Designing a nanobody against a bacterial BAR domain-containing protein

Our starting design is a nanobody of 119 residues, set with all three CDR loops against the helices and neighbouring loops of its target, a BAR domain-containing protein from a Deltaproteobacteria bacterium. Every structure and binding effect here is inferred by computation, and none is observed.

The target: MSERMKMLKEVAICADKFPKKTESLGGIATEAFGNKHKAQIKSLENIANTALKVSDVLDYIKRQTGKSEQDKRWKSKQLGERLLNEIREHLKKDRDTVCKRLNITAEENHLEVYLLLIREFVRQVVIHYEYEISKL

The starting nanobody: QVQLVESGGGLVQAGGSLRLSCAASGITDSINDMGWYRQAPGKERELVAGIFIVDDFGYYADSVKGRFTISRDNAKNTVYLQMNSLKPEDTAVYYCAAEDFPRSSLDYWGQGTQVTVSS

Computed backbone of the complex, before any changes:
Amino acid sequence: MSERMKMLKEVAICADKFPKKTESLGGIATEAFGNKHKAQIKSLENIANTALKVSDVLDYIKRQTGKSEQDKRWKSKQLGERLLNEIREHLKKDRDTVCKRLNITAEENHLEVYLLLIREFVRQVVIHYEYEISKL
Amino acid sequence: QVQLVESGGGLVQAGGSLRLSCAASGITDSINDMGWYRQAPGKERELVAGIFIVDDFGYYADSVKGRFTISRDNAKNTVYLQMNSLKPEDTAVYYCAAEDFPRSSLDYWGQGTQVTVSS
């Protein structure tokens, strides 16, 4: 099994533990964006899929949160701040766990694992958002 | 049936503290968050603070950040709002609420408890 396939497998195992959080956040995103502001959450997914740096994802969330009116969209129930916290704290710990299990020491590979976890987390939030929106 | 009962309101001088409690019964797996809203006379009901049931992540209105703290006792299905550094503009009826997940339009509300902050 290639090094990349080992990473993808361990990321998938880790991501299997996300669903309770990503379901809850998807519901919050449904409340925050509705059908009218779908582009904002879809842009987060696109950025997560193409980002070469974690800061690309974080900066998008920060910018959108800063633009939001009180209690709306990214400020609804602190959604933006919540997503920043998940990336900075919980997914960072998940990265360290995966890297330790695979004996990954190179910084480049630490970054790749981190980005893979962020992509999977964001993908799940968006899937739950889309599912809940479809019921409206 | 979800039922929410608030307690802990009262009269307090500016700069003082109060702790509100919301005892919940009938909580189901579909409840996404619980929290506190407030309504002053002539104003719309507004969010104060809430807590996600999945992991107890607290969220706050900007006007209360740093002064109020929300927490939950998992064993007792009770949500607490610790209100410090109270100001006269915090005067309102405070309502406990629980929001169903997914957004099914089923919100649950308590009867409210009066908080009055005098100068």
């Amino acid at each position: 099994m290639s090094e990349r396939m080992k990473m993808l497998k361990e990321v998938a195992i880790c991501a299997d533990k996300f669903p309770k959080k990503t379901e809850s956040l998807g519901g919050i995103a449904t409340e925050a964006f509705g059908n009218k502001h779908k582009a904002q959450i879809k842009s987060l997914e696109n950025i997560a899929n193409t980002a070469l740096k974690v800061s690309d994802v974080l900066d998008y969330i920060k910018r959108q949160t800063g633009k939001s009116e009180q209690d709306k969209r990214w400020k609804s129930k602190q959604l933006g701040e919540r997503l920043l916290n998940e990336i900075r704290e919980h997914l960072k710990k998940d990265r360290d766990t995966v890297c330790k299990r695979l004996n990954i020491t190179a910084e480049e590979n630490h970054l790749e694992v981190y980005l893979l976890l962020i992509r999977e987390f964001v993908r799940q939030v968006v899937i739950h958002y889309e599912y809940e929106i479809s019921k409206l | 049936q979800v039922q929410l009962v608030e307690s802990g309101g009262g009269l307090v001088q500016a700069g003082g503290s109060l702790r509100l409690s919301c005892a919940a019964s009938g909580i189901t797996d579909s409840i996404n968050d619980m929290g506190w809203y407030r309504q002053a006379p002539g104003k719309e009901r507004e969010l104060v603070a809430g807590i996600f049931i999945v992991d107890d992540f607290g969220y706050y209105a900007d006007s209360v950040k740093g002064r109020f703290t929300i927490s939950r006792d998992n064993a007792k299905n009770t949500v607490y709002l610790q209100m410090n550094s109270l100001k006269p503009e915090d005067t309102a009826v405070y309502y406990c609420a629980a929001e169903d997940f997914p957004r099914s339009s089923l919100d649950y509300w308590g009867q409210g408890t009066q908080v009055t902050v005098s100068s």

Numbering is sequential along each chain, with no antibody scheme. The binder's CDR1 meets target Ser24 and Lys77, while CDR2 stretches from target Lys20 and Ile28 across to Lys77, Gln78, Arg82 and Asn85. CDR3 reaches target Glu23, Gly27, Thr30, Lys77 and Glu132, and the framework touches target Gln70 and Gln78.

1. Binder Phe101, in CDR3, rests on target Glu23 and Gly27. Is leucine in place of Phe101 bad news for binding? No, the prediction is good news, and the edit is carried forward. Leucine keeps the Glu23 contact and gives up Gly27. A smaller hydrophobic side chain may fit more comfortably against this helix.

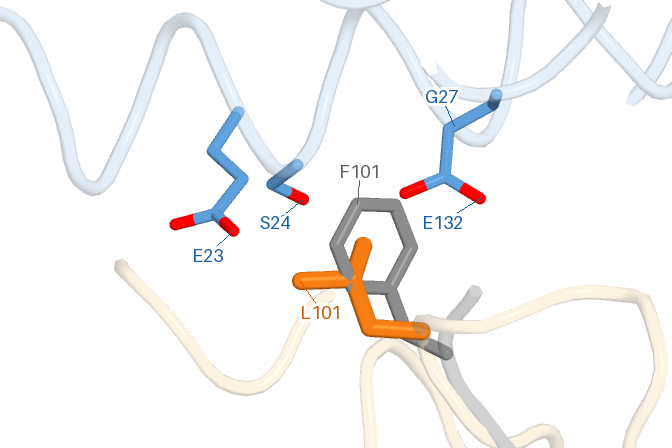
Leucine in place of Phe101 near target Glu23, Ser24, Gly27 and Glu132, with the old side chain gray, the new one orange and target residues blue. These views use one predicted model apiece and draw its polar contacts as dashes; the text goes by what most predictions agree on, which may be fewer bonds.

2. Binder Val54, in CDR2, leans on target Lys20. Does proline in place of Val54 hold the target more firmly than the best design so far does? No, far less firmly, by prediction. The variant cannot be placed on the target with confidence. Proline restricts the backbone and removes its amide hydrogen, which may distort the loop.

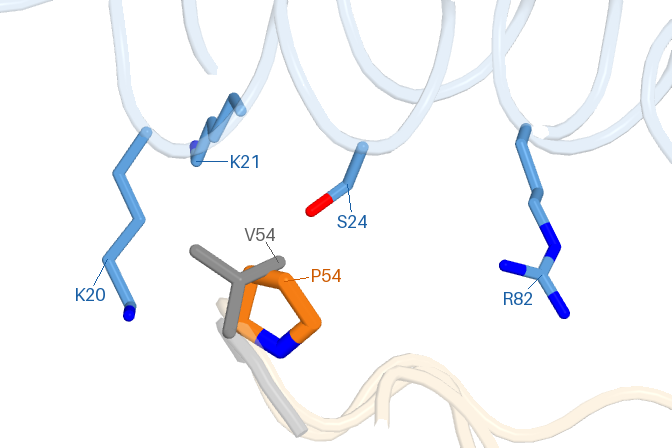
Proline in place of Val54, with target Lys20, Lys21, Ser24 and Arg82.

3. In the binder's CDR2, Phe52 contacts target Ile28, Lys77 and Arg82, and Tyr59 contacts Lys77 and Gln78. Should tyrosine in place of Phe52, with serine in place of Tyr59, go into affinity maturation? No, the pair seems to undermine predicted binding severely. No reliable pose emerges. The added hydroxyl at 52 or the lost ring at 59 could be responsible, and we cannot separate them.

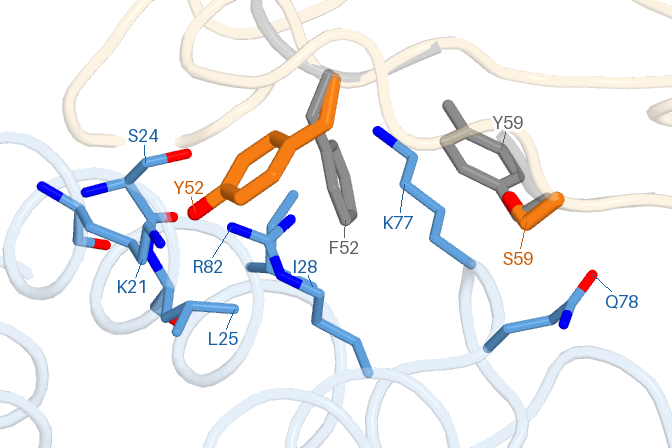
Tyrosine in place of Phe52 and serine in place of Tyr59, laid onto the earlier pose near target Ile28, Lys77, Gln78 and Arg82.

4. Binder Asn32, in CDR1, sits against target Ser24 and hydrogen-bonds to it. Would isoleucine in place of Asn32 disrupt binding? Yes, modelled binding is badly disrupted. The variant's position is uncertain, but isoleucine's side chain cannot form hydrogen bonds, so it probably leaves the serine short of a polar partner.

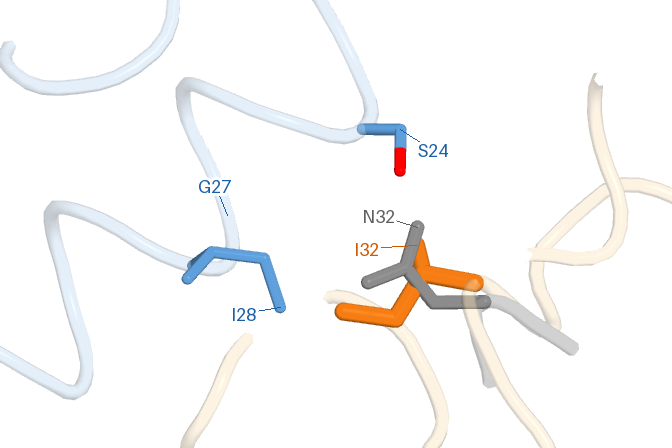
Isoleucine in place of Asn32, with target Ser24, Gly27 and Ile28.

5. Binder Tyr59 lies along the target loop carrying Lys77 and Gln78. What verdict describes the predicted effect on binding of lysine in place of Tyr59? Decline. It is steep, and leaves no trustworthy pose. The edit trades a broad ring for a positive charge near target Lys77, so lost packing and repulsion are both plausible causes.

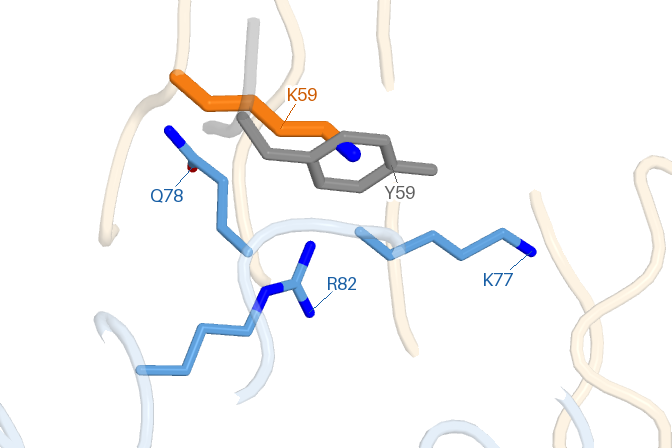
Lysine in place of Tyr59, with target Lys77, Gln78 and Arg82.

6. Binder Asp55, in CDR2, forms a salt bridge with target Arg82 but lies near the like-charged Glu86, while binder Tyr59 touches Lys77 and Gln78. Is threonine in place of Asp55, with phenylalanine in place of Tyr59, bad news? Yes, very bad news for predicted binding. The complex cannot be modelled confidently. Giving up the salt bridge may cost more than easing the repulsion saves, though the missing tyrosine hydroxyl could also matter.

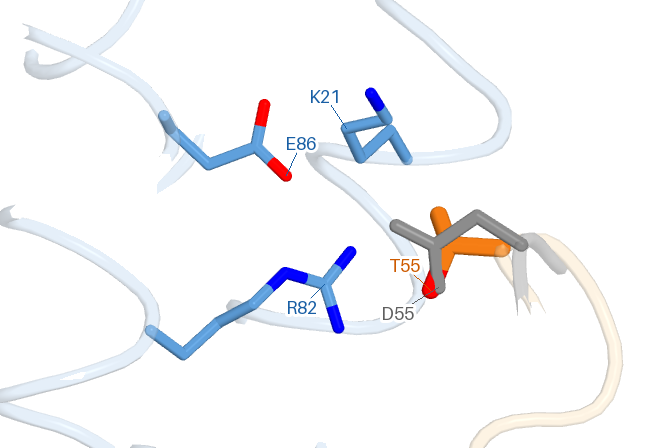
Threonine in place of Asp55, laid onto the earlier pose near target Lys21, Arg82 and Glu86.

7. Binder Phe52 touches target Ile28, Lys77 and Arg82, and binder Glu99, in CDR3, pairs with target Lys77 while lying close to Glu31. Do alanine in place of Phe52 and glycine in place of Glu99 give a firmer hold? No, the computed hold is much weaker, and no dependable pose is found. Stripping both side chains may leave a gap at the interface, and glycine may loosen CDR3. Neither edit can be blamed alone.

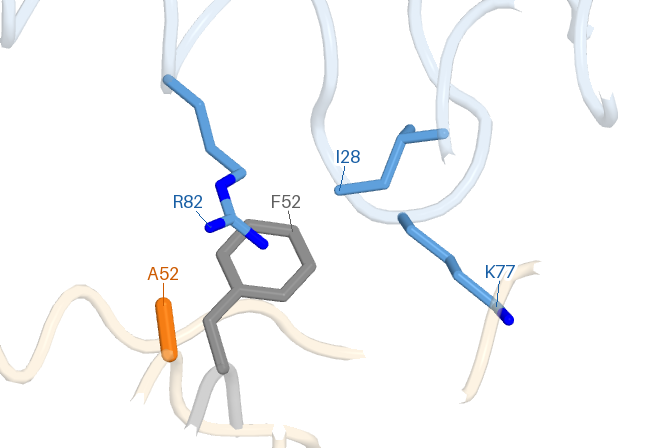
Alanine in place of Phe52, with target Ile28, Lys77 and Arg82.

8. Binder Glu99 has its salt bridge to target Lys77 and its like-charged neighbour Glu31, whereas binder Leu106, also in CDR3, makes no lasting target contact. Should threonine in place of Glu99, with glycine in place of Leu106, go into affinity maturation? Yes, they seem to boost predicted binding, and both are carried forward. Thr99 hydrogen-bonds to Lys77, Gly106 remains out of contact, and binder Asn32 gains a hydrogen bond to the backbone of target Ser24. Threonine may keep a polar link while ending the repulsion from Glu31, but the credit belongs to the pair.

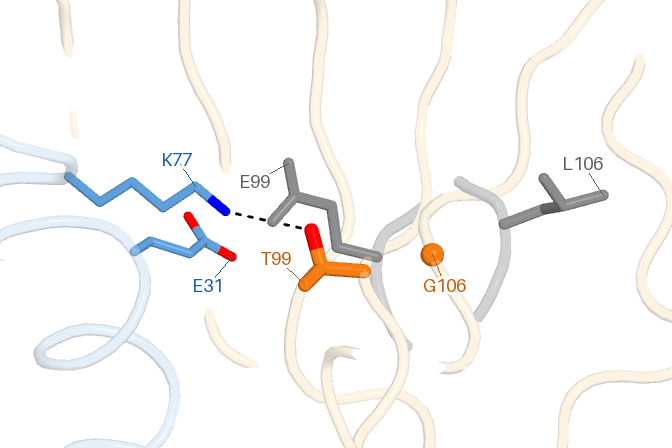
Threonine in place of Glu99 and glycine in place of Leu106, with target Glu31 and Lys77.

9. In the best design so far, binder Phe52 rests on target Ile28, and binder Tyr59 on Lys77 and Gln78. Would tyrosine in place of Phe52, with leucine in place of Tyr59, disrupt binding? Yes, severely, according to the prediction. No convincing pose results. Leucine may not substitute for a flat ring, or the hydroxyl at 52 may be unwelcome near Ile28.

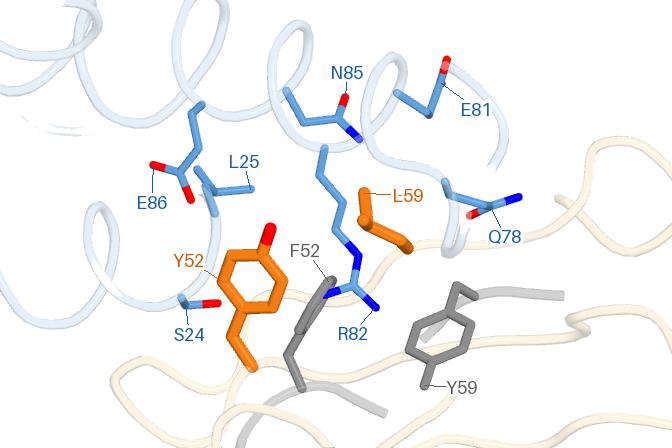
Tyrosine in place of Phe52 and leucine in place of Tyr59, with target Ser24, Leu25, Gln78 and Arg82.

10. Take the same binder residues, Phe52 on target Ile28 and Tyr59 on Lys77 and Gln78. What is expected for binding with lysine in place of Phe52 and phenylalanine in place of Tyr59? Decline. The drop is large and the pose unresolved. A positive charge beside hydrophobic Ile28, with target Lys77 and Arg82 nearby, is a reasonable suspect, although the edit at 59 may contribute.

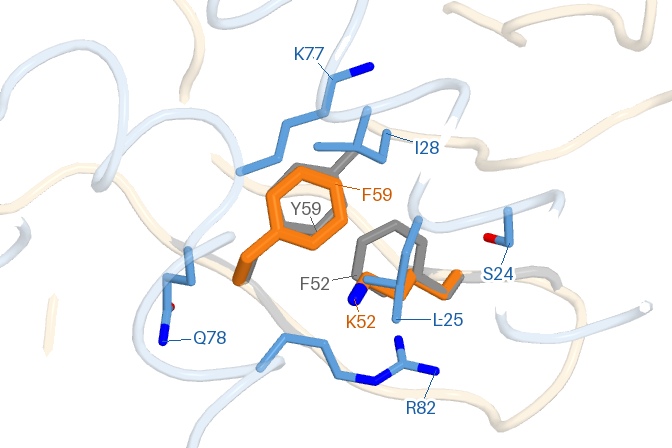
Lysine in place of Phe52 and phenylalanine in place of Tyr59, laid onto the earlier pose near target Ile28, Lys77, Gln78 and Arg82.

11. Binder Asp33, in CDR1, lies against target Lys77 and forms a salt bridge with it, despite the nearby Glu31. Is tryptophan in place of Asp33 bad news? Yes, predicted binding suffers greatly. We have no reliable pose to inspect, but the edit removes a charge partner for Lys77 and adds bulk that may not fit.

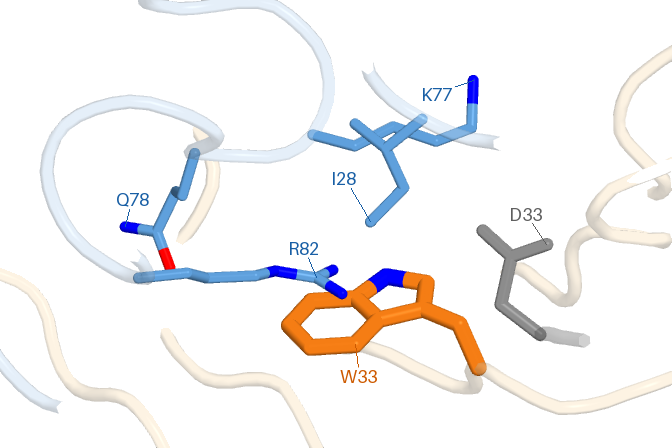
Tryptophan in place of Asp33, with target Ile28, Lys77, Gln78 and Arg82.

12. Binder Leu101 now only grazes target Glu23, Ser24, Gly27 and Glu132. Does tryptophan in place of Leu101 bind the target more firmly? No, far less firmly in the model. Tryptophan does settle against Glu23, so the contacts alone do not explain the loss. Since leucine also outperforms phenylalanine here, the position seems to disfavor bulky rings.

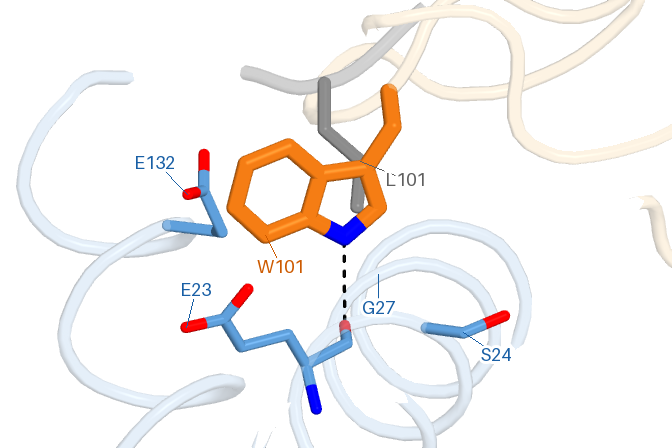
Tryptophan in place of Leu101, with target Glu23, Ser24, Gly27 and Glu132.

13. Binder Asp100, in CDR3, has no persistent contact with the target. Should leucine in place of Asp100 go into affinity maturation? Yes, it seems to strengthen predicted binding, and it is carried forward. Leucine makes no lasting contact either, yet binder Val54 now meets target Ser24, binder Asp55 gains a salt bridge to Lys21, and binder Arg103 reaches Gly27. The effect is presumably indirect, perhaps through loop shape or the removal of a negative charge.

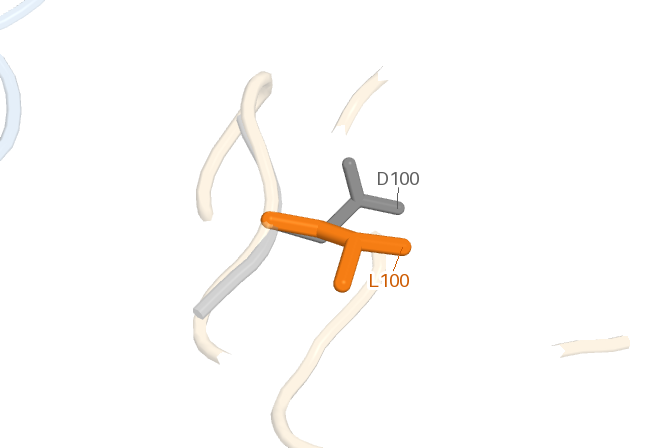
Leucine in place of Asp100, with no target residue close enough to be drawn.

14. Binder Val54 rests on target Lys20 and Ser24, and binder Ser104, in CDR3, brushes Lys135 and Leu136. Would glycine in place of Val54, with leucine in place of Ser104, disrupt binding? Yes, computed binding falls sharply. Leu104 nestles against Leu136, but Gly54 only skims Lys20. Binder Asp55 loses its contact and salt bridge with target Lys21, and binder Asn32 its bond to the Ser24 backbone. Valine may brace this region, though neither edit is isolated.

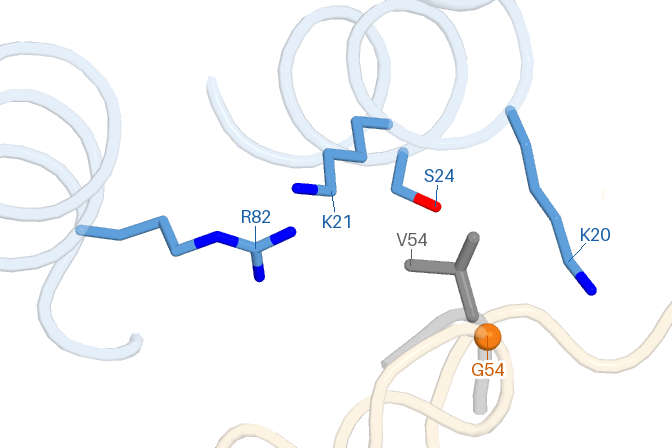
Glycine in place of Val54, with target Lys20, Lys21, Ser24 and Arg82.

15. Binder Phe52 now lies against target Ile28, Lys77 and Arg82. What verdict sums up the predicted change in binding with valine in place of Phe52? None. The variant fares about the same, and the best design so far stands. Valine only lightly touches target Ser24, Ile28 and Arg82. Binder Phe57 gains contact with target Gln78 and binder Arg103 with Glu132, while binder Val54 loses Ser24 and binder Asn32 its bond to that residue's backbone. These shifts may cancel, and a ring appears dispensable at 52.

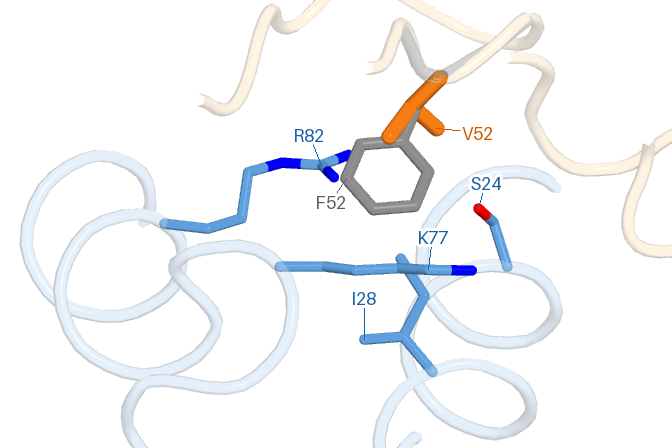
Valine in place of Phe52, with target Ser24, Ile28, Lys77 and Arg82.

The best design overall carries threonine in place of Glu99, leucine in place of both Asp100 and Phe101, and glycine in place of Leu106, all in CDR3. It is predicted to bind far better than the starting design, with a confidently modelled interface.

Its sequence: QVQLVESGGGLVQAGGSLRLSCAASGITDSINDMGWYRQAPGKERELVAGIFIVDDFGYYADSVKGRFTISRDNAKNTVYLQMNSLKPEDTAVYYCAATLLPRSSGDYWGQGTQVTVSS

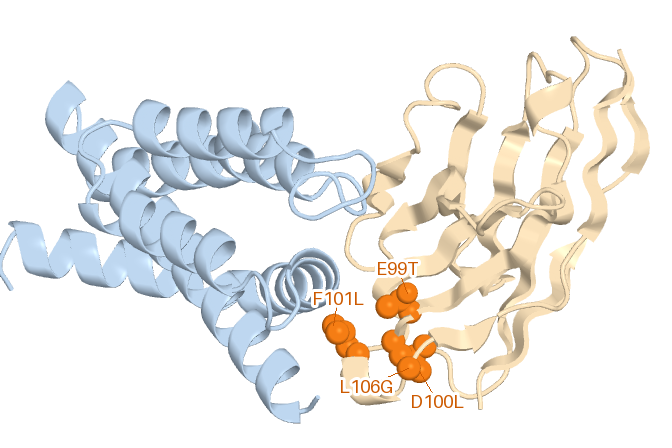
The whole final complex, with the target pale blue, the binder pale orange and side chains that differ from the start as orange spheres.

So what does this target want? The predictions favor a binder whose CDR1 and CDR2 carry most of the interface: a hydrogen-bonding Asn32 at target Ser24, an acidic Asp33 at Lys77, a compact hydrophobic Val54 at Lys20 and Ser24, and an aromatic Tyr59 along Lys77 and Gln78. Binder Asp55 supplies a negative charge for target Lys21 and Arg82, although it is never edited alone. Near target Ile28, binder position 52 accepts hydrophobic phenylalanine or valine.

In the binder's CDR3, the predictions favor leucine at 100 and 101, and neutral threonine at 99 together with glycine at 106. They argue against isoleucine at 32, tryptophan at 33 or 101, proline at 54 and lysine at 59. Tyrosine, lysine or alanine at 52, glycine at 54, and the other replacements at 59 also call for caution, though each fares poorly only in tests that include a second edit.